Client: Which surface of the target, a bacterial DUF1905 domain-containing protein, does this 63-residue minibinder cover?

Target: MKYSFISAIDKSENGGIIKIPFNVWEICKKEGDVPVKVKLGESVFVCNLIPEGNGVYSIPVSAETLKSFKVGEEYPITFRVTQSSAKESPYSTSNPIRKIDGIDVVIQPHDGLCGQSCVAMLAGITLEDAINVMHCGEWQATMDKIINALNYFGIDHSEEIIYTNGREGVTLPKCCVILEKMGRYSHYLVYFDGVGYDSNLGRIEHYDITKMKGYMEVYV

Starting binder: GLRPKISIVTIYPEPDEQSNEVIVLLIVLLLDEKGRVVYRQLSESVFWVEGGKARLLSRRIMN

Here is the predicted structure of the unmutated complex.
């Protein structure tokens, strides 16, 4: 479910705040910690909603994100509840961790770290830092966990995975996360500007799209 | 006098939910001079959306 409304941003001690105009317990069927992905105008970020009591919640807006907006002015706001715990990120799609203009390959030291390696390559961070952000071990990285990490770093991406299932003639976007099936497990690699970057195989000059189950575009 | 405040919330299904139902919440508040809510009405309208056209399926008042 995506929840969409128009609201102004109020000033708070450390940034901005958006009051949600409905009861979150009643409408979203969620209580306690409510992690969300928010679109505020053209900026996308993740945070936990701030409980105000009795099912009333607010969206925190970081000071960095607030720089692109005017307090008291109305903006379109959309959010969805996410499955993973997400803390307030200093990044957004308007202020990402980096601009992706190239990929430095990350080689996994042992099997089962391909998802974390994709995050490391896209965000331009170490594999250890990607593992820490994703909170998962070997063979536990899913596309959802990759997405949660990309959202934290403000790396914009498609909301859908395009499944091609080995079909020939597929034209890949400039940047994407490619999904391959390896028996019961998924394998992930980064594709950028015609080149595959695989944490096991390294740089792949001519990626064989017949191996691809699907891809998720990353907007660069 | 009393001041109205109207909020419109649209709830969309996610792509993987394979649903055509869109929910619209209309929240009408009447506020007194001190900003206190003296009247509140929440209504829910459910629409079937297909091919860019919307058809009302149901509407109810939620208190």
């Amino acid at each position: 479910m995506k929840y969409s409304f128009i609201s102004a941003i109020d000033k708070s001690e450390n940034g901005g705040i958006i009051k949600i105009p409905f009861n979150v317990w009643e409408i979203c069927k969620k209580e306690g910690d409510v992690p969300v992905k928010v679109k505020l105008g053209e900026s996308v970020f993740v945070c936990n909603l701030i409980p105000e009591g009795n099912g009333v919640y607010s969206i925190p807006v970081s000071a960095e994100t607030l720089k692109s907006f005017k307090v008291g002015e109305e903006y379109p706001i959309t959010f969805r509840v996410t499955q993973s715990s997400a803390k307030e990120s200093p990044y957004s799609t308007s202020n990402p961790i980096r601009k992706i203009d190239g990929i430095d390959v990350v080689i996994q030291p042992h099997d089962g770290l391909c998802g974390q390696s994709c995050v490391a390559m896209l965000a331009g961070i170490t594999l250890e830092d990607a593992i820490n952000v994703m909170h998962c071990g070997e063979w536990q990285a899913t596309m959802d966990k990759i997405i949660n990490a990309l959202n934290y770093f403000g790396i914009d991406h498609s909301e859908e995975i395009i499944y091609t299932n080995g079909r020939e003639g597929v034209t890949l976007p400039k940047c994407c996360v490619i999904l391959e099936k390896m028996g019961r497990y998924s394998h992930y690699l980064v594709y950028f500007d015609g080149v595959g970057y695989d944490s096991n195989l390294g740089r792949i000059e001519h990626y064989d799209i017949t191996k691809m189950k699907g891809y998720m575009e990353v907007y660069v | 006098g009393l001041r109205p405040k109207i909020s419109i919330v649209t709830i969309y299904p996610e792509p993987d939910e394979q649903s055509n139902e869109v929910i619209v919440l209309l929240i009408v508040l009447l506020l007194d001079e001190k900003g206190r809510v003296v009247y509140r009405q929440l209504s829910e309208s459910v629409f079937w959306v297909e091919g860019g056209k919307a058809r009302l399926l149901s509407r109810r008042i939620m208190n």

Consultant: It covers a strand edge and a neighbouring hydrophobic patch. The binder's first strand pairs with the backbone of target K2 and S4, while its side chains and those of the second strand reach target M1, Y3, P21, F22 and I27. All structures and binding changes here are computed, not measured. Each variant is compared with the template, the best design so far.

Client: What happens to affinity when Y12E is introduced into the binder?

Consultant: Predicted affinity falls sharply. Binder Y12, on the first strand, makes a backbone hydrogen bond with target K2 and rests against S4. With glutamate, no reliable pose emerges, so the cause is uncertain.

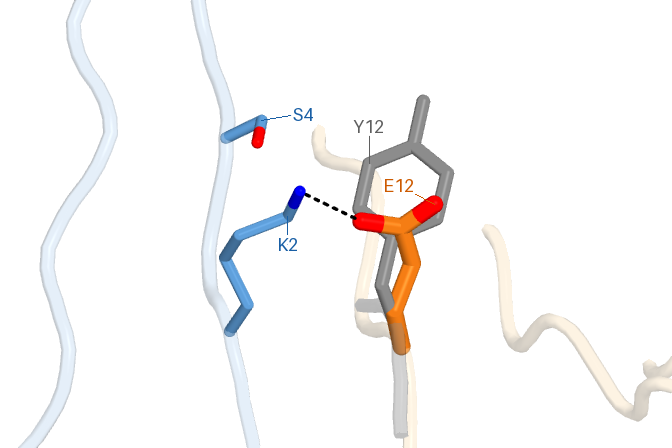
Y12E beside target K2 and S4, with the old side chain gray, the new one orange and target residues blue. These views use one predicted model apiece and draw its polar contacts as dashes; only those that persist from model to model count as bonds in the text.

Client: What does E17T do to binding?

Consultant: Nothing notable; predicted binding holds steady, and the template stays. Binder E17, in a loop, only grazes target M1. Threonine makes no lasting contact, though binder E14 gains a hydrogen bond to that methionine's backbone.

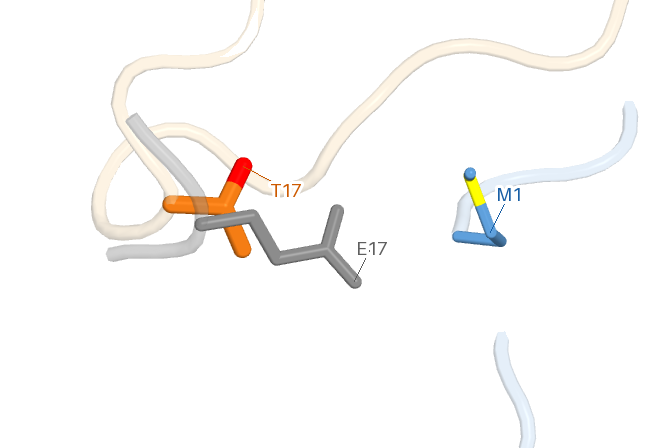
E17T beside target M1.

Client: Is I27W likely to strengthen binding?

Consultant: No, it is predicted to weaken it greatly. Binder I27, on the second strand, sits against target P21 and F22. Tryptophan leaves no dependable pose, perhaps because its double ring cannot fit there.

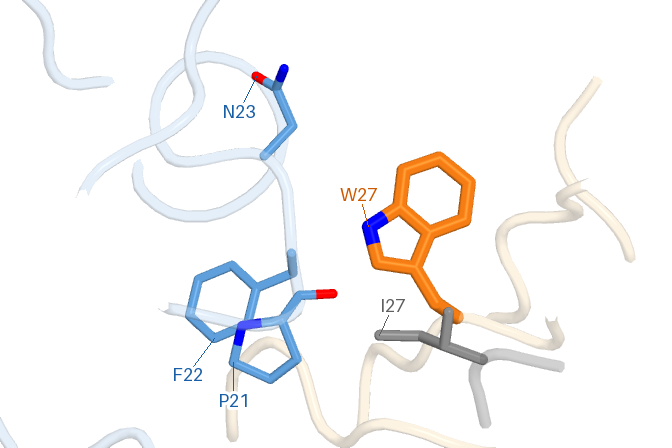
I27W laid onto the earlier pose, with target P21, F22 and N23.

Client: What does L42Q do to affinity?

Consultant: It raises predicted affinity, and this variant becomes the template. Binder L42, on the third strand, brushes target I27; glutamine lightly reaches F22 and E26 as well. Binder L25 gains packing against target F22, while binder Y12 loses its contact with target S4. A polar amide may suit this rim beside a charged residue.

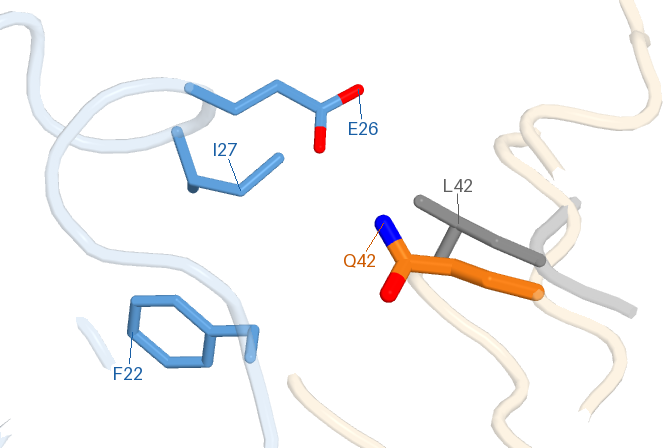
L42Q with target F22, E26 and I27.

Client: Tell me whether E14Q affects binding.

Consultant: It seems to: modelled binding weakens greatly. Binder E14, in the loop, lies against target K2. Glutamine scarcely reaches that lysine, and binder Y12 stops packing against it too. Attraction to the lysine plausibly outweighs any repulsion from nearby target E159.

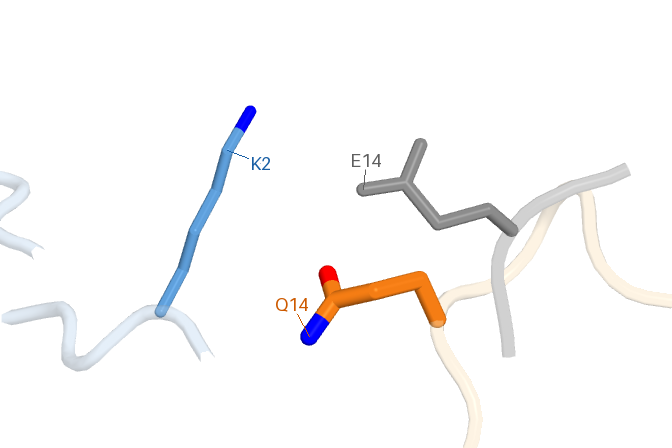
E14Q beside target K2, with the old binder laid onto the new pose.

Client: What happens to affinity when Y12E goes into the current template?

Consultant: Computed affinity rises, making L42Q/Y12E the template. Glutamate keeps the backbone bond to target K2 but gives up tyrosine's packing against it. Its charge may complement the lysine, although no salt bridge appears. The same swap fares far worse alongside binder L42, so its effect depends on the background.

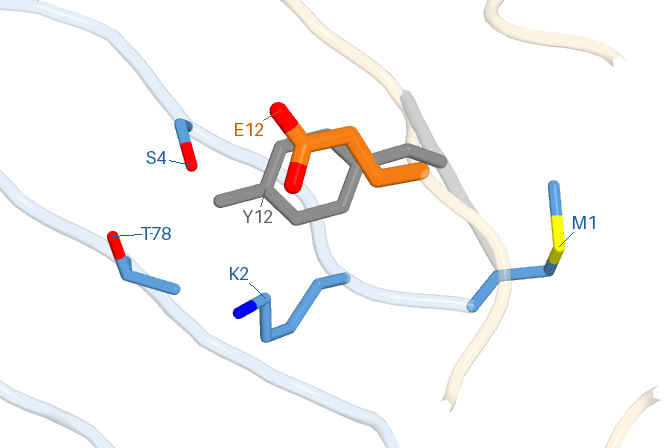
Y12E with target M1, K2, S4 and T78.

Client: What does V9H do to binding?

Consultant: It weakens predicted binding severely. Binder V9, on the first strand, nestles against target F22, and histidine yields no trustworthy pose. A larger, more polar ring probably suits this hydrophobic spot poorly.

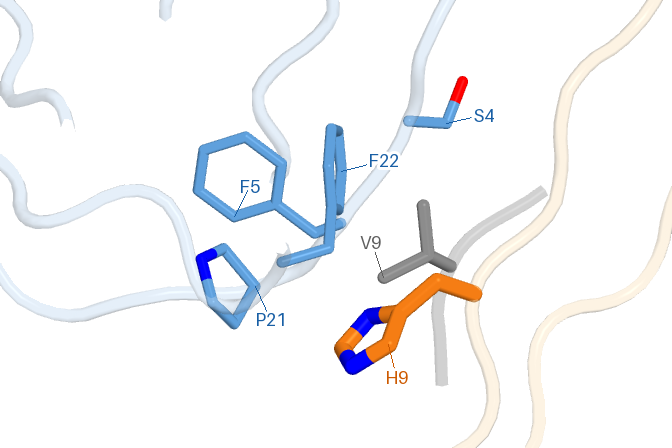
V9H with target S4, F5, P21 and F22.

Client: Is Q42H likely to strengthen binding?

Consultant: No, much weaker binding is expected. Binder Q42 only skims target E26 and I27, yet histidine leaves the pose unresolved. Such light contacts don't explain so large a loss.

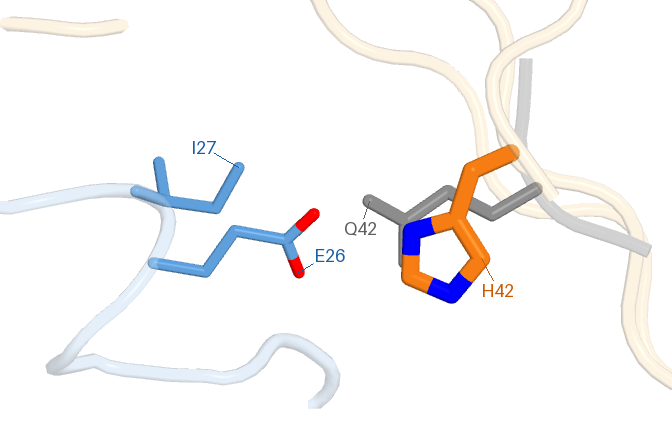
Q42H laid onto the earlier pose, with target E26 and I27.

Client: What does L25W do to affinity?

Consultant: It greatly reduces computed affinity. Binder L25, on the second strand, covers target F22 and I27; tryptophan meets target M1 instead, and the pose shifts. Binder E12 gains packing and a salt bridge with target K2, and binder P13 reaches target M1. However, binder S7 leaves target P21, and binder I11 and E17 lose their packing and hydrogen bond, respectively, with target M1. The bulk apparently displaces the binder, and the new contacts don't compensate.

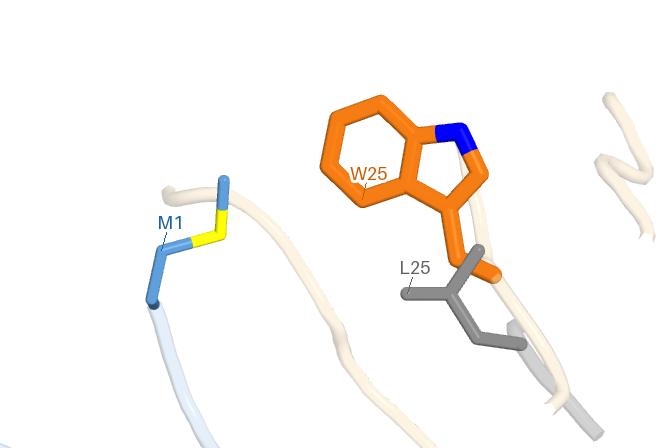
L25W beside target M1, with the old binder laid onto the new pose.

Client: Tell me whether R40W affects binding.

Consultant: It seems to: predicted binding drops steeply. Binder R40, on the third strand, just grazes target P21, and tryptophan gives no credible pose. Bulk or lost charge could matter, but the contacts don't settle it.

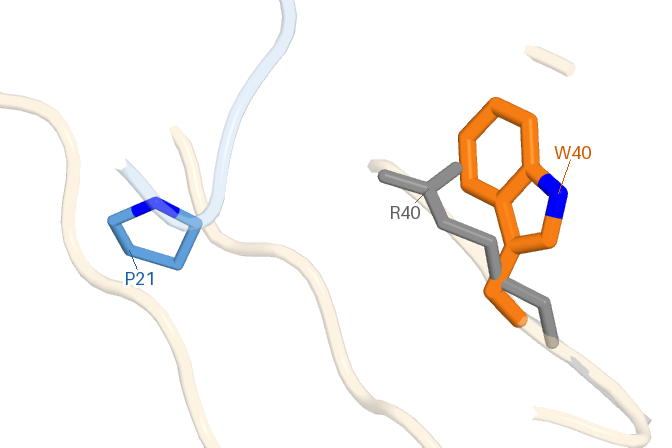
R40W laid onto the earlier pose, with target P21.

Client: What happens to affinity with E12W?

Consultant: Modelled affinity falls. Tryptophan retains the backbone bond to target K2 and adds packing against it, while binder R40 gains a hydrogen bond to the backbone of target P21. Glutamate's charge may be worth more than these additions.

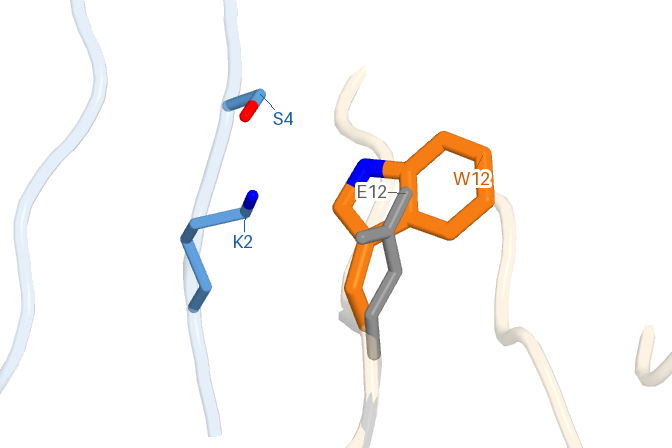
E12W with target K2 and S4, the old binder laid onto the new pose.

Client: What does S7E do to binding?

Consultant: It weakens predicted binding. Binder S7, on the first strand, tucks against target P21, which glutamate hardly contacts. Binder R40 gains a hydrogen bond to that proline's backbone, but binder I27 loses its packing with target F22. A long, charged side chain seems to disturb the fit.

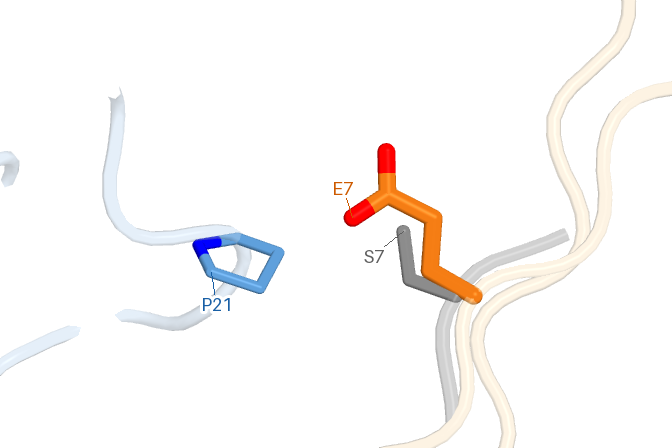
S7E beside target P21.

Client: Is I11V likely to strengthen binding?

Consultant: No, weaker binding is expected. Both side chains contact target M1 and Y3 from the first strand, but valine, one carbon smaller, may fill the space less well. The loss comes despite binder P15 meeting target Y163 and binder D16 forming hydrogen bonds with target M143 and S186.

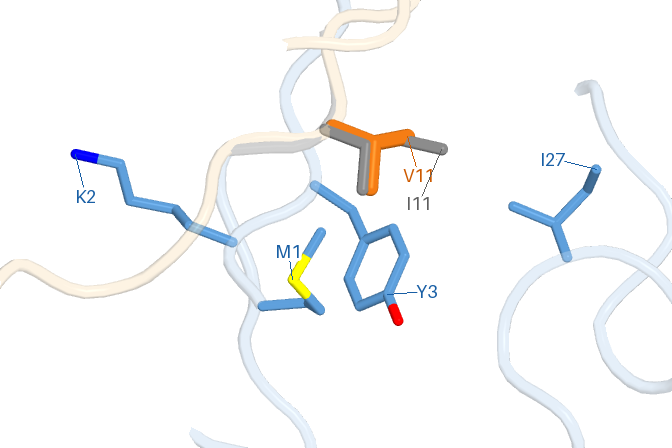
I11V with target M1, K2, Y3 and I27, the old binder laid onto the new pose.

Client: What does Q42V do to affinity?

Consultant: It reduces predicted affinity. Glutamine's light contacts with target E26 and I27 disappear, and valine makes no lasting replacement. Since leucine and histidine also trail glutamine, reach, polarity and flexibility may all count.

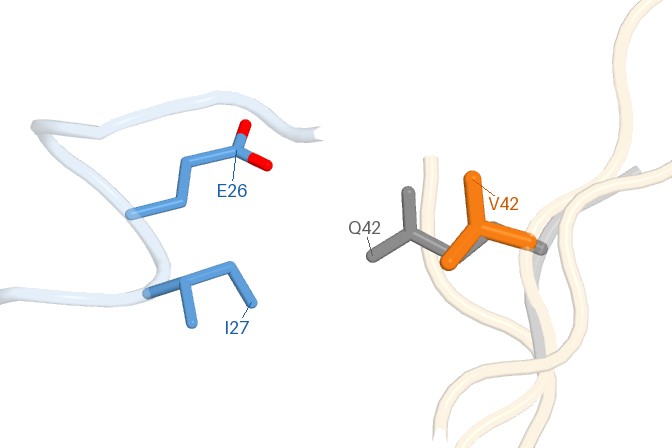
Q42V with target E26 and I27.

Client: Tell me whether E12F affects binding.

Consultant: It seems to: computed binding weakens. Phenylalanine keeps the backbone bond to target K2 and adds nothing. With binder Q42 present, all three aromatics tried here trail glutamate, suggesting a preference for negative charge.

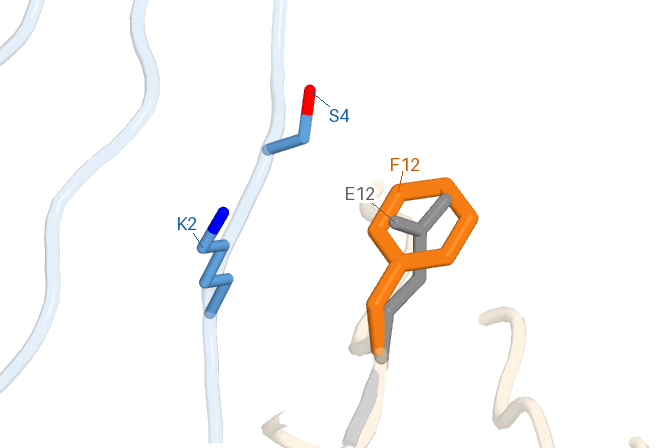
E12F with target K2 and S4.

Client: Which design comes out best?

Consultant: Y12E/L42Q, which is predicted to bind far better than the start and has a confidently modelled interface.

Its sequence: GLRPKISIVTIEPEPDEQSNEVIVLLIVLLLDEKGRVVYRQQSESVFWVEGGKARLLSRRIMN

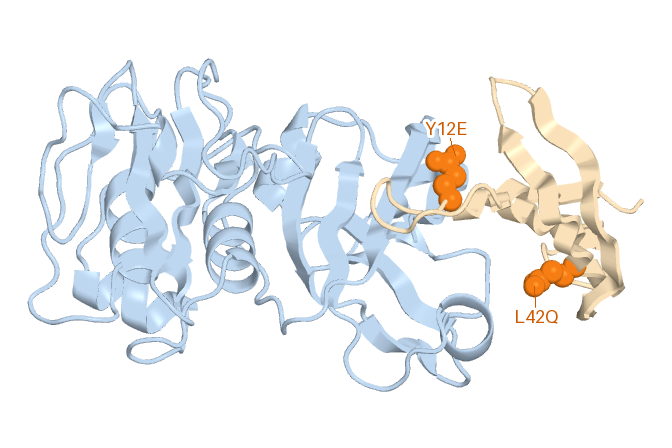
The whole final complex, with the target pale blue, the binder pale orange and the Y12E/L42Q side chains as orange spheres.

Client: What does this target want from a binder?

Consultant: The predictions favor backbone pairing of binder T10 and E12 with target S4 and K2, supported by aliphatic side chains. Binder V9, L25 and I27 cover the target's P21, F22 and I27 patch, while binder I11 meets target M1 and Y3. Small binder S7 suits target P21.

Around that core, they favor glutamine at binder position 42 and glutamates near target K2: at binder position 14 and, once that glutamine is present, at 12. Binder E17 hydrogen-bonds to the backbone of target M1, though threonine is tolerated there in the starting design.

They disfavor tryptophan at binder positions 25, 27 and 40, histidine at 9 and 42, glutamate at 7, glutamine at 14, valine at 11 and 42, and aromatics at 12 alongside Q42.